# Questions at the interface: a minibinder for a PARP-type domain-containing protein

The target is a PARP-type domain-containing protein from Ktedonobacterales.

Target sequence: MSTQCEWCGALLPGESSCQAIHEDLLNFEALNSIPHSIHFLHVTCFLIQHNRYSAEGLAWARSMLATNLKEGMTEEEHFRSLRTSEKTTSSSKRTWNFYRGADEAPLPKIVWTRTIVTIYPHIHDPRMYNEHVRQWSRSTLQDMIEQKVGVAYVED

Starting minibinder sequence: MSEKYRLISQLDLFGMNETAGYYTKEQALSIIENWKKKLKLLGITNFEIEIDEEKKEITFTVYDEEEDEEYTFIFRRR

Folding the sequences together gives this model.
Amino acid sequence: MSTQCEWCGALLPGESSCQAIHEDLLNFEALNSIPHSIHFLHVTCFLIQHNRYSAEGLAWARSMLATNLKEGMTEEEHFRSLRTSEKTTSSSKRTWNFYRGADEAPLPKIVWTRTIVTIYPHIHDPRMYNEHVRQWSRSTLQDMIEQKVGVAYVED
Amino acid sequence: MSEKYRLISQLDLFGMNETAGYYTKEQALSIIENWKKKLKLLGITNFEIEIDEEKKEITFTVYDEEEDEEYTFIFRRR
Repeated sequence: MSTQCEWCGALLPGESSCQAIHEDLLNFEALNSIPHSIHFLHVTCFLIQHNRYSAEGLAWARSMLATNLKEGMTEEEHFRSLRTSEKTTSSSKRTWNFYRGADEAPLPKIVWTRTIVTIYPHIHDPRMYNEHVRQWSRSTLQDMIEQKVGVAYVED
Repeated sequence: MSEKYRLISQLDLFGMNETAGYYTKEQALSIIENWKKKLKLLGITNFEIEIDEEKKEITFTVYDEEEDEEYTFIFRRR
């Protein structure tokens, strides 16, 4: 029997879950020295597609996907982007909630072109894993752009 | 296995502690070595590793001298 994830819409075989797949990906990454930029893209897409961000956090996440998908970005540049982001998003400096709270209504559901289940077949081949995480990230960003999700509030 | 280590610290250092597995001692130490390589890209090179068989812990301590901060990561087994 398969089930459909209520958040990302993935069709899950048997008794698996997106959370369990996410944890398997994390273990694969830790044991295979997967670049941190790839790890970041995976976690960000997972959190976006499972409605874990507040509206403001979602805008941040979209911006970070766009930054970290630029062609030719090095691991050093990736880490610089994280350290730069931390200067304004750390809990001591921000005035808004990063993650969706229990009392917040869920953000509108998005139809996702690719979900975490497309990554799972590749956890035995780091090169294919990295490429498919990038593909997942690009499709996530494009779906958000097309559906106008994660747009910062503009006063003017 | 009953002697597998799990990361139990809650400190966040750029998401590097986002792992949920159970690891052999050799695997946990390999993960720490990979973290050291990534931290060096941030300019962080001051590290300590302590293996305490009585507490059943492997402790990795990171000193960010430029920010005057210390981060501690603990792998623990049953």

Every structure and binding effect described here is computed, not measured, and any of them could be wrong.

## Tyr23→Lys with Glu67→Ile

Q: Two binder loop residues change: Tyr23 becomes lysine and Glu67 becomes isoleucine. Does the complex tolerate it?

A: No, this design is predicted to destabilize the complex badly, and neither mutation is kept. In the starting design, Tyr23 hydrogen-bonds to the target's Asn27 and rests against its Leu31, while Glu67 only grazes Arg83. The new pair gives no reliable placement, so its contacts cannot be read. Lysine's charge may suit the surface near Leu31 poorly, but the two mutations are not separated.

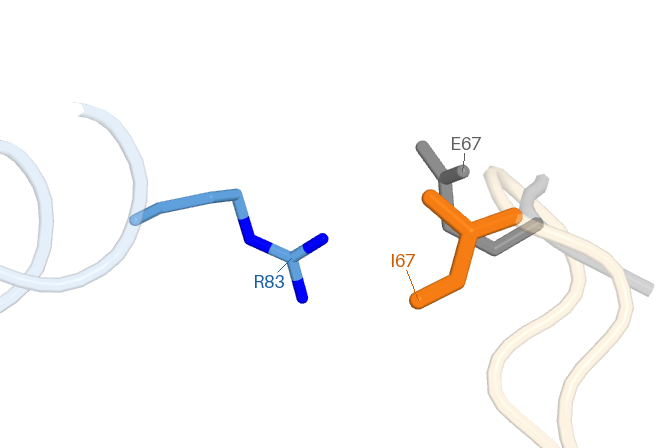
Glu67→Ile laid onto the earlier design's pose, near target Arg83; the old side chain is gray, the new one orange and the target's residues blue. Here and below, any dashes link polar atoms that lie close in one sampled model; the discussion ignores those that don't recur across predictions.

## Phe14→Tyr, Tyr23→Phe and Gln27→Tyr

Q: What if the aromatic residues are reshuffled, with tyrosine at loop position 14, phenylalanine at loop position 23 and tyrosine at position 27 on the first helix?

A: The design falls far behind in the prediction, and the working design is still the starting one. There, Phe14 lies against the target's Leu82 and Arg83, its backbone hydrogen-bonded to His36, and Gln27 touches Leu31. No trustworthy pose emerges for the triple change. The added bulk at 27 is one possible cause, but nothing here isolates it.

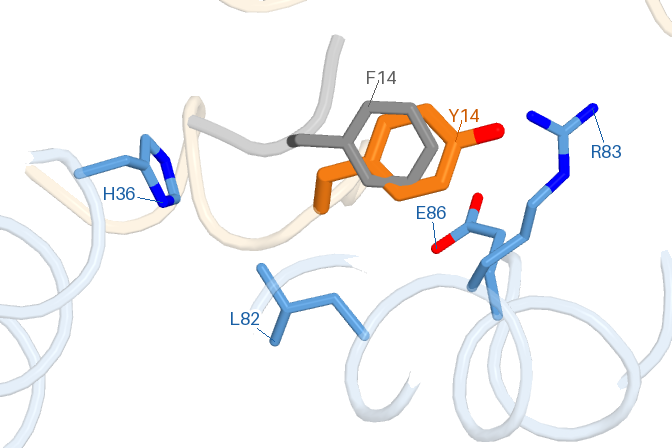
Phe14→Tyr, with target residues His36, Leu82, Arg83 and Glu86.

## Ala20→Leu with Ile31→Asn

Q: Can the binder take a larger side chain in the loop, Ala20→Leu, together with a polar one on the helix, Ile31→Asn?

A: It underperforms by a wide margin in silico, and both mutations are dropped. Ala20 sits beside the target's Glu23, and Ile31 covers Ala30 and Leu31. The model cannot place the variant dependably. Asparagine is a poor substitute for a greasy side chain facing Ala30 and Leu31, which may contribute, though leucine at 20 could equally be at fault.

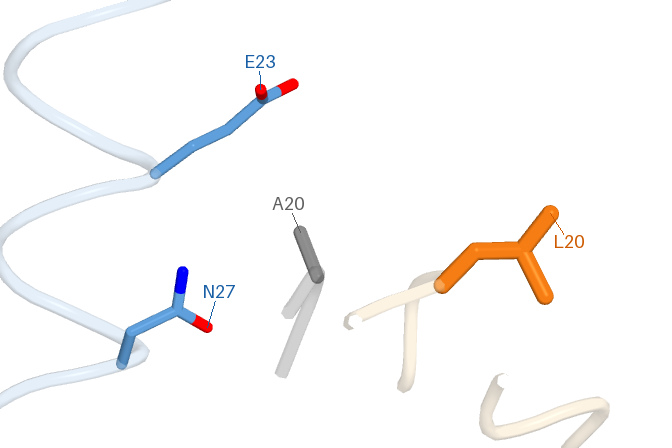
Ala20→Leu laid onto the earlier design's pose, with target residues Glu23 and Asn27.

## Phe14→Thr, Ala20→Pro and Leu42→Ala

Q: Two loop positions and one helix position change here: Phe14→Thr, Ala20→Pro and Leu42→Ala. How does this design compare?

A: It comes out behind, so the working design does not change. The binder shifts on the target. Thr14 has only slight contact with His36 and Leu82, whereas Pro20 still meets Glu23 and Ala42 still meets Phe79. Glu67 gains a salt bridge with Lys93, but Gly21 loses its backbone hydrogen bond to Asn27. Threonine's small size probably leaves the Phe14 site underfilled, although the three effects remain entangled.

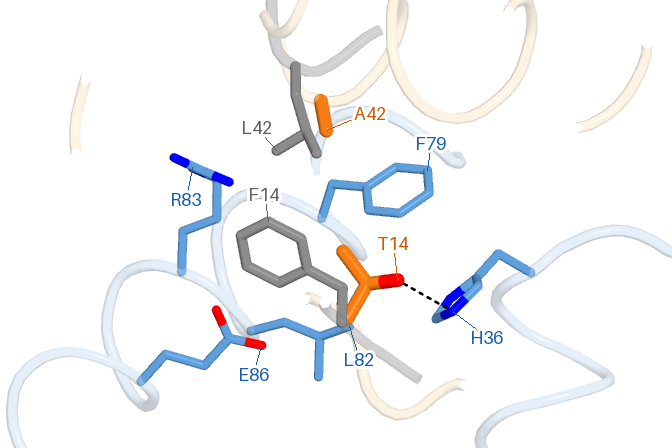
Phe14→Thr and Leu42→Ala, with target residues His36, Phe79, Leu82, Arg83 and Glu86.

## Phe14→Ile

Q: Is a greasy side chain enough at loop position 14, or does the aromatic ring matter? Here Phe14→Ile stands alone.

A: The single mutation is predicted to destabilize the complex, and phenylalanine stays. Ile14 keeps only light contact with His36 and Leu82 and loses Arg83. Glu69 picks up a salt bridge with the target's Lys93, yet the hydrogen bonds from Glu18 to His39 and from Gly21's backbone to Asn27 disappear. A likely reading is that isoleucine, lacking the flat ring, cannot replace phenylalanine's contacts.

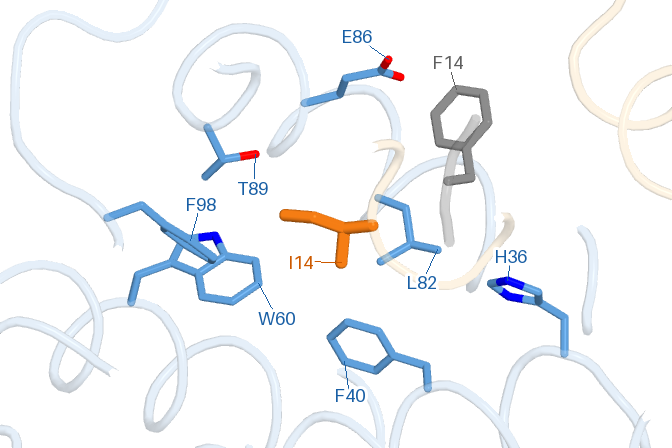
Phe14→Ile, with target residues His36, Phe40, Trp60, Leu82, Glu86, Thr89 and Phe98.

## Phe14→Ala, Gln27→Thr and Ile31→Tyr

Q: What happens when loop residue Phe14 shrinks to alanine while the helix takes Gln27→Thr and Ile31→Tyr?

A: This design underperforms in silico, and none of its mutations carries forward. The binder moves: Ala14 ends up lightly touching the target's Trp60 and Phe98 instead of Leu82 and Arg83. Thr27 reaches Asn27 and Leu31, but Tyr31 has little contact with Ala30. Asp12 gains a salt bridge with Arg94. Losing the large ring at 14 may loosen the original placement, though the other two changes could share the blame.

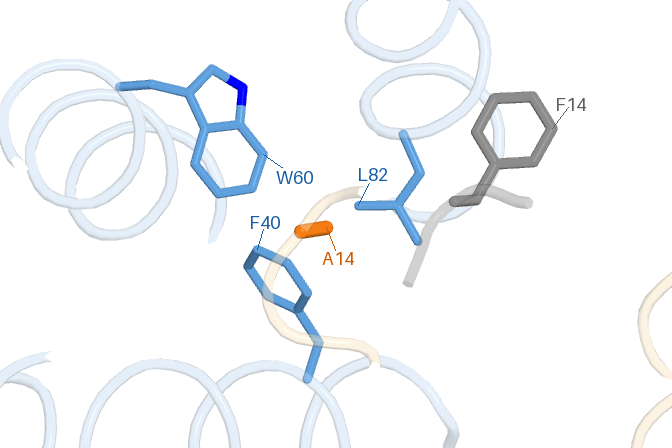
Phe14→Ala, the old binder laid onto the new pose, with target residues Phe40, Trp60 and Leu82.

## Tyr23→Val

Q: Can a small, greasy residue do the work of tyrosine at loop position 23?

A: Apparently not: Tyr23→Val comes out behind in the prediction, and tyrosine is retained. The hydrogen bond to Asn27 and the contact with Leu31 both go, leaving Val23 with a faint touch on Asn27. New salt bridges, from Arg6 to the target's Glu23 and from Glu67 to Lys93, do not make up the difference. Valine is probably too small to cover what the tyrosine ring covers.

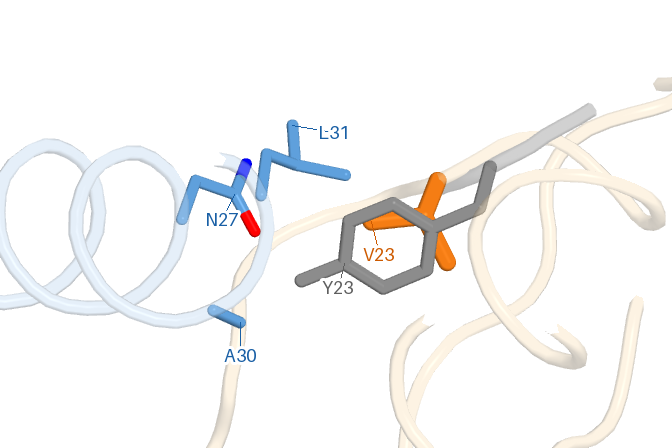
Tyr23→Val, with target residues Asn27, Ala30 and Leu31.

## Phe14→Tyr with Leu42→Phe

Q: Suppose loop position 14 keeps its ring but gains a hydroxyl, Phe14→Tyr, while helix residue Leu42 becomes phenylalanine. Gain or loss?

A: Neither, since the design is predicted to be about level with the working one, which stays in place. Tyr14 preserves the backbone hydrogen bond to His36 and the contact with Leu82, though not that with Arg83. Phe42 reaches Arg83 as well as Phe79. An aromatic ring at 14 seems to be what matters, with the hydroxyl tolerated in this pairing.

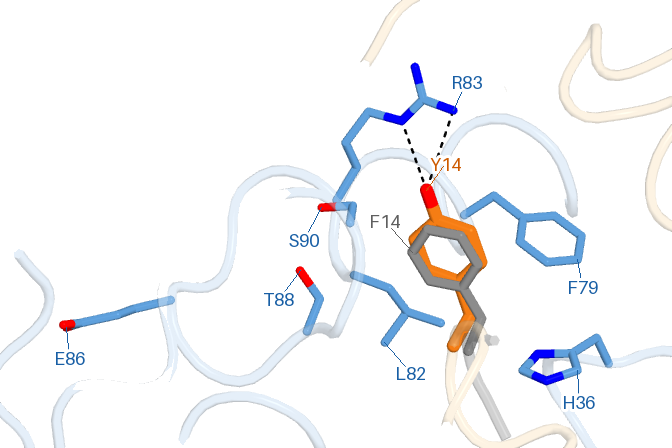
Phe14→Tyr, with target residues His36, Phe79, Leu82, Arg83, Glu86, Thr88 and Ser90.

## Leu41→Met with Leu42→Phe

Q: Two neighbors on the first helix change, Leu41→Met and Leu42→Phe. Do broader contacts help?

A: The pair is predicted to destabilize the complex, so both leucines remain. On paper the contacts grow: Met41 adds Glu75 to Phe79, and Phe42 adds Arg83. Against that, Glu18 loses its hydrogen bond to His39 and Lys38 its contact with His36. Extra local contact evidently does not guarantee a better prediction, and which mutation costs more is unclear.

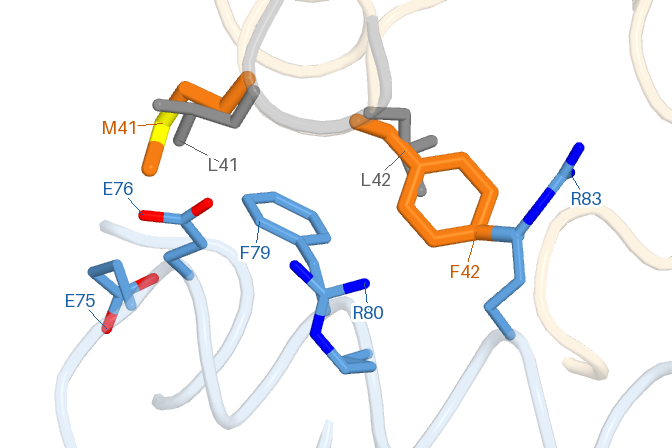
Leu41→Met and Leu42→Phe, with target residues Glu75, Glu76, Phe79, Arg80 and Arg83.

## Asn34→Thr

Q: Helix residue Asn34 hydrogen-bonds to the target's Ser33. Would threonine, also polar, serve as well?

A: It comes out behind, and asparagine stays. Yet Thr34 keeps both the hydrogen bond and the contact with Ser33. The one listed loss is elsewhere, in Gly21's backbone hydrogen bond to Asn27. The local contacts therefore do not explain the result.

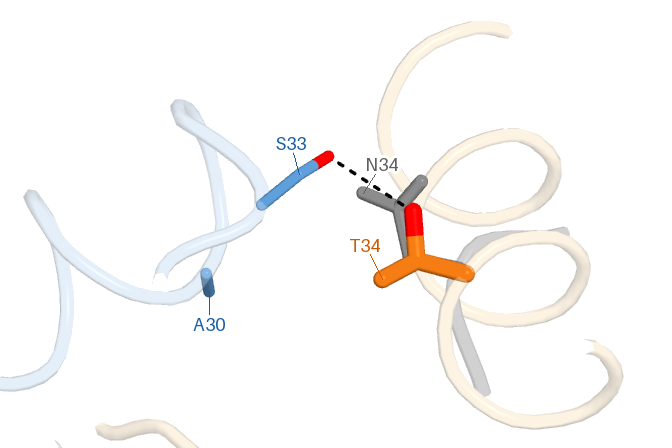
Asn34→Thr, with target residues Ala30 and Ser33.

## Phe14→Lys

Q: What does a long, charged side chain do at loop position 14?

A: Phe14→Lys underperforms severely in silico and is rejected. Lys14 leaves Leu82 and Arg83 and lies against Glu86 instead. Opposite charges could attract there, but that seems not to repay the lost aromatic surface. The hydrogen bonds from Glu18 to His39 and from Gly21's backbone to Asn27 vanish too.

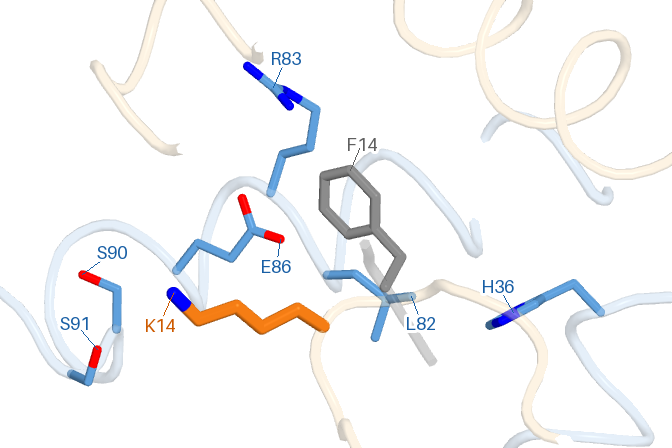
Phe14→Lys, with target residues His36, Leu82, Arg83, Glu86, Ser90 and Ser91.

## Glu18→Asp, Asn34→Phe and Lys38→Gly

Q: How does the complex respond to a shorter acid in the loop, Glu18→Asp, plus Asn34→Phe and Lys38→Gly on the helix?

A: It is predicted to be less stable, and the working design holds. The pose shifts. Asp18 no longer reaches His39 and Val43, perhaps because it is shorter. Phe34 trades Ser33 for Ile34 and His36, and Gly38 gives up the Lys38 side chain's hydrogen bond to the backbone of Ile34. The backbone bond from Phe14 to His36 is also lost. No single mutation can be blamed.

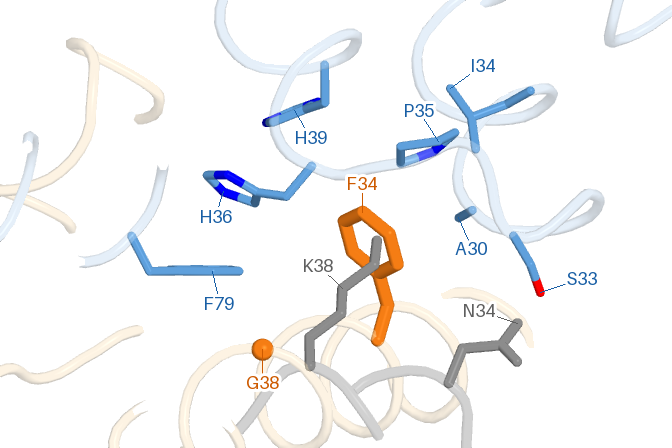
Asn34→Phe and Lys38→Gly, with target residues Ala30, Ser33, Ile34, Pro35, His36, His39 and Phe79.

## Thr19→Gly, Ala20→Arg and Tyr23→Lys

Q: Three mutations fall in one binder loop: Thr19→Gly, Ala20→Arg and Tyr23→Lys. Does the loop still dock?

A: Not in any dependable way; the design comes out far behind, and the loop is left alone. Thr19 makes only marginal contact with Leu26, Asn27 and Ala30, so the larger losses may lie at 20 and 23. Replacing tyrosine's ring with a charged chain is a plausible problem, but the combination hides each contribution.

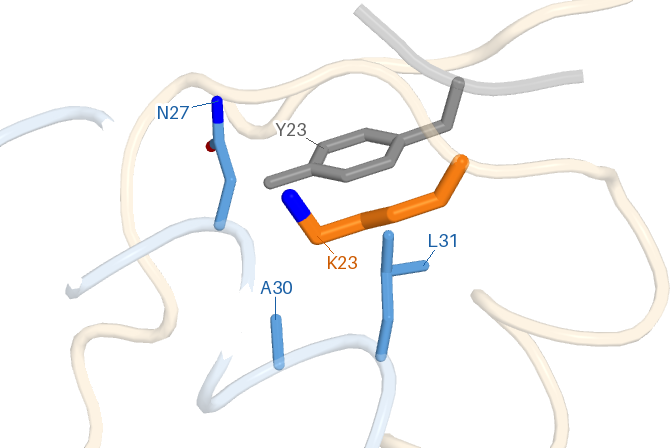
Tyr23→Lys, with target residues Asn27, Ala30 and Leu31.

## Lys38→Asp

Q: On the first helix, Lys38 becomes aspartate, reversing its charge and shortening it. What follows?

A: This mutation outperforms the working design in silico and is carried forward. That is surprising from the contacts alone: the side-chain hydrogen bond to the backbone of Ile34 and the contact with His36 are gone, and only Phe79 remains. Leu41 now also meets Glu75. The reversed charge may suit this surface better, but the contacts do not establish why.

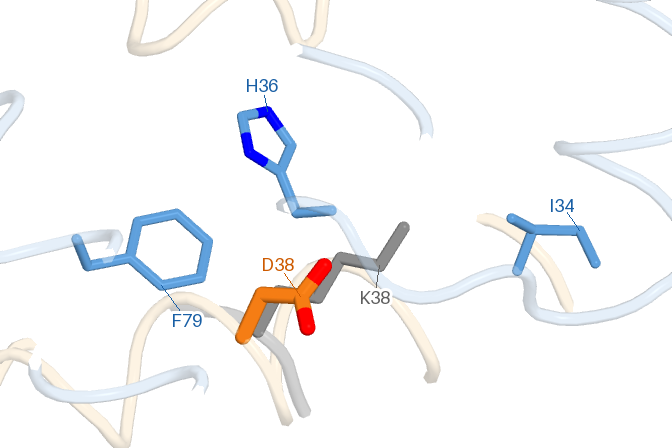
Lys38→Asp, with target residues Ile34, His36 and Phe79.

## Gln27→Phe with Glu66→Trp

Q: With Asp38 in place, can aromatic residues replace helix residue Gln27 and loop residue Glu66?

A: The prediction turns sharply against this design, and both mutations are discarded. Glu66 forms a salt bridge with the target's Arg83 in the working design, and uncharged tryptophan cannot. That loss may matter, as may the bulk of Phe27 near Leu31, but no reliable pose is available to decide between them.

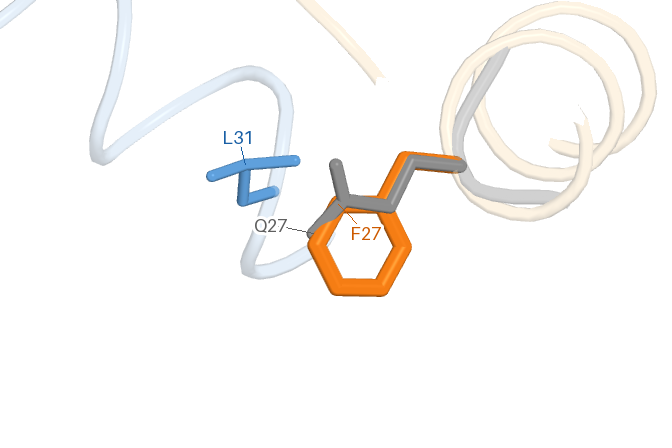
Gln27→Phe laid onto the earlier design's pose, with target residue Leu31.

## Tyr23→Met, Ile31→Lys and Glu66→Met

Q: What if Tyr23 and Glu66 in the loops both become methionine while helix residue Ile31 becomes lysine?

A: The complex is predicted to be strongly destabilized, and the working design stands. The model finds no convincing placement. At stake are Tyr23's contacts with Asn27, Ala30 and Leu31, Ile31's with Ala30, and Glu66's salt bridge with Arg83. Methionine cannot supply that negative charge, a likely but unisolated cost.

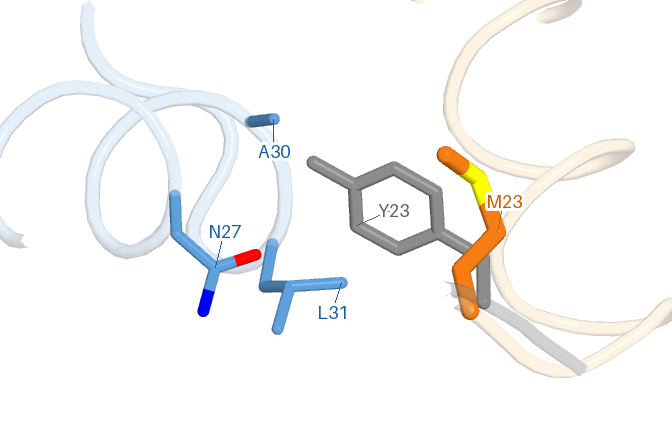
Tyr23→Met laid onto the earlier design's pose, with target residues Asn27, Ala30 and Leu31.

## Tyr23→Phe with Leu42→Val

Q: Now Tyr23 keeps its ring but loses its hydroxyl, as Tyr23→Phe, and helix residue Leu42 is trimmed to valine. Better or worse?

A: Better: the pair comes out ahead in the prediction, and both join the working design. Phe23 gives up the hydrogen bond to Asn27 but still covers Ala30 and Leu31, and Val42 still meets Phe79. Ala20's backbone gains a hydrogen bond to Asn27. The ring at 23 seems to matter more than its hydroxyl, though Val42 may deserve part of the credit.

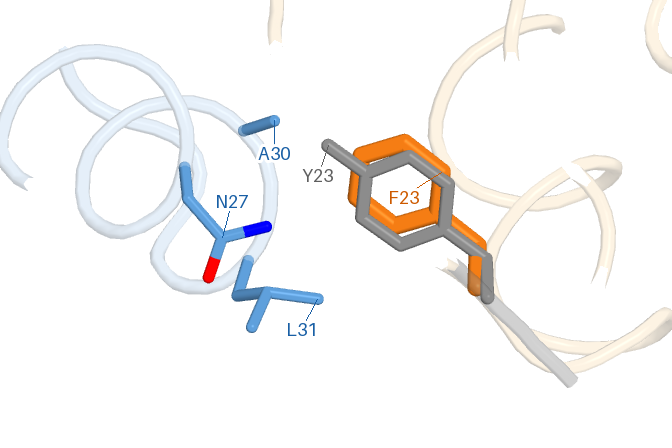
Tyr23→Phe, with target residues Asn27, Ala30 and Leu31.

## Met16→Leu, Thr19→Ile and Asn34→Asp

Q: Two loop residues and one helix residue change: Met16→Leu, Thr19→Ile and Asn34→Asp. Does the set help?

A: Yes, it is predicted to stabilize the complex, and all three mutations are adopted. Leu16 touches His36 as lightly as methionine did, Ile19 settles against Ala30 more firmly than threonine, and Asp34 keeps the hydrogen bond to Ser33. Isoleucine's greasier side chain plausibly suits Ala30, but the gain belongs to the set.

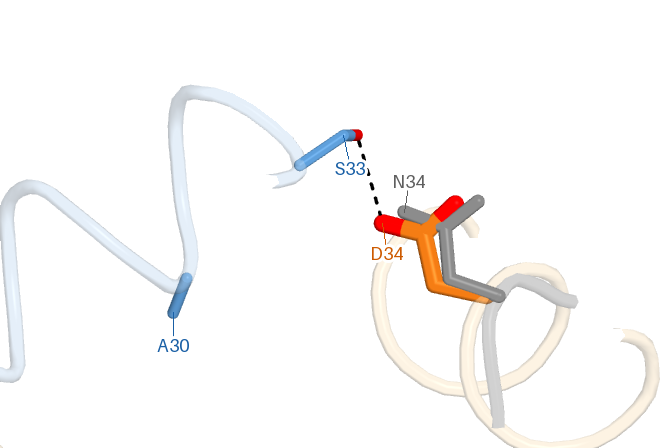
Asn34→Asp, with target residues Ala30 and Ser33.

## Ala20→Gln

Q: Loop residue Ala20 sits close to the target. Does a longer, polar side chain add anything?

A: Ala20→Gln makes no clear difference in the prediction, so alanine stays. Gln20 retains the contacts with Glu23 and Leu26 and the backbone hydrogen bond to Asn27. With no new contact listed, a near-tie is unsurprising.

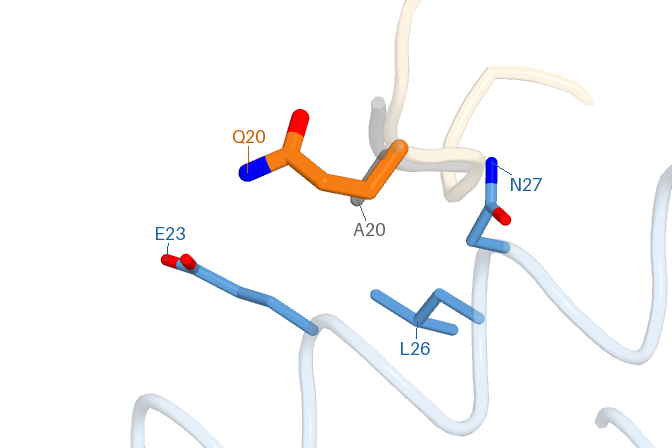
Ala20→Gln, with target residues Glu23, Leu26 and Asn27.

## The resulting design

The best design overall carries Met16→Leu, Thr19→Ile, Tyr23→Phe, Asn34→Asp, Lys38→Asp and Leu42→Val. It is predicted to bind far better than the starting one.

Final minibinder sequence: MSEKYRLISQLDLFGLNEIAGYFTKEQALSIIEDWKKDLKLVGITNFEIEIDEEKKEITFTVYDEEEDEEYTFIFRRR

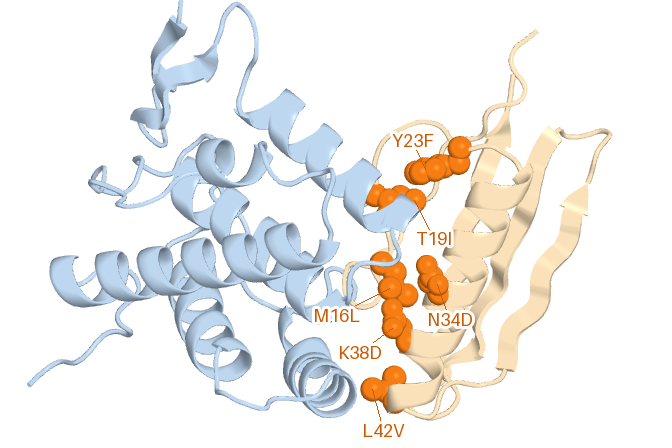
The whole final complex, with the target pale blue, the binder pale orange and the side chains that differ from the start as orange spheres.

## What this target wants from a binder

The predictions favor an aromatic residue at binder position 14, against the target's Leu82 and Arg83. Phenylalanine serves best so far, tyrosine is tolerated in one pairing, and isoleucine and especially lysine cost stability on their own. Position 23 also favors a ring, over Ala30 and Leu31: valine alone falls behind, while phenylalanine succeeds alongside Val42.

On the helix, the predictions favor greasy side chains at 31, 41 and 42, facing Ala30 and Phe79, though more bulk at 42 brings no clear gain. Aspartate at 38 helps on its own. At 34, aspartate belongs to a winning set, whereas threonine alone does not help, even with its hydrogen bond to Ser33 intact.

Acidic residues at 64 and 66 pair with Arg83, and Glu67 pairs with Lys93 in the final model. Keeping them looks prudent, although replacements at 66 and 67 were tried only in combinations. Glu18, which hydrogen-bonds to His39, merits the same caution. Position 20 accepts alanine or glutamine about equally.

What the predictions advise against most clearly is lysine at 14. Lysine at 23 and large aromatics at 27 appear only in failing combinations, so they are suspects rather than proven faults.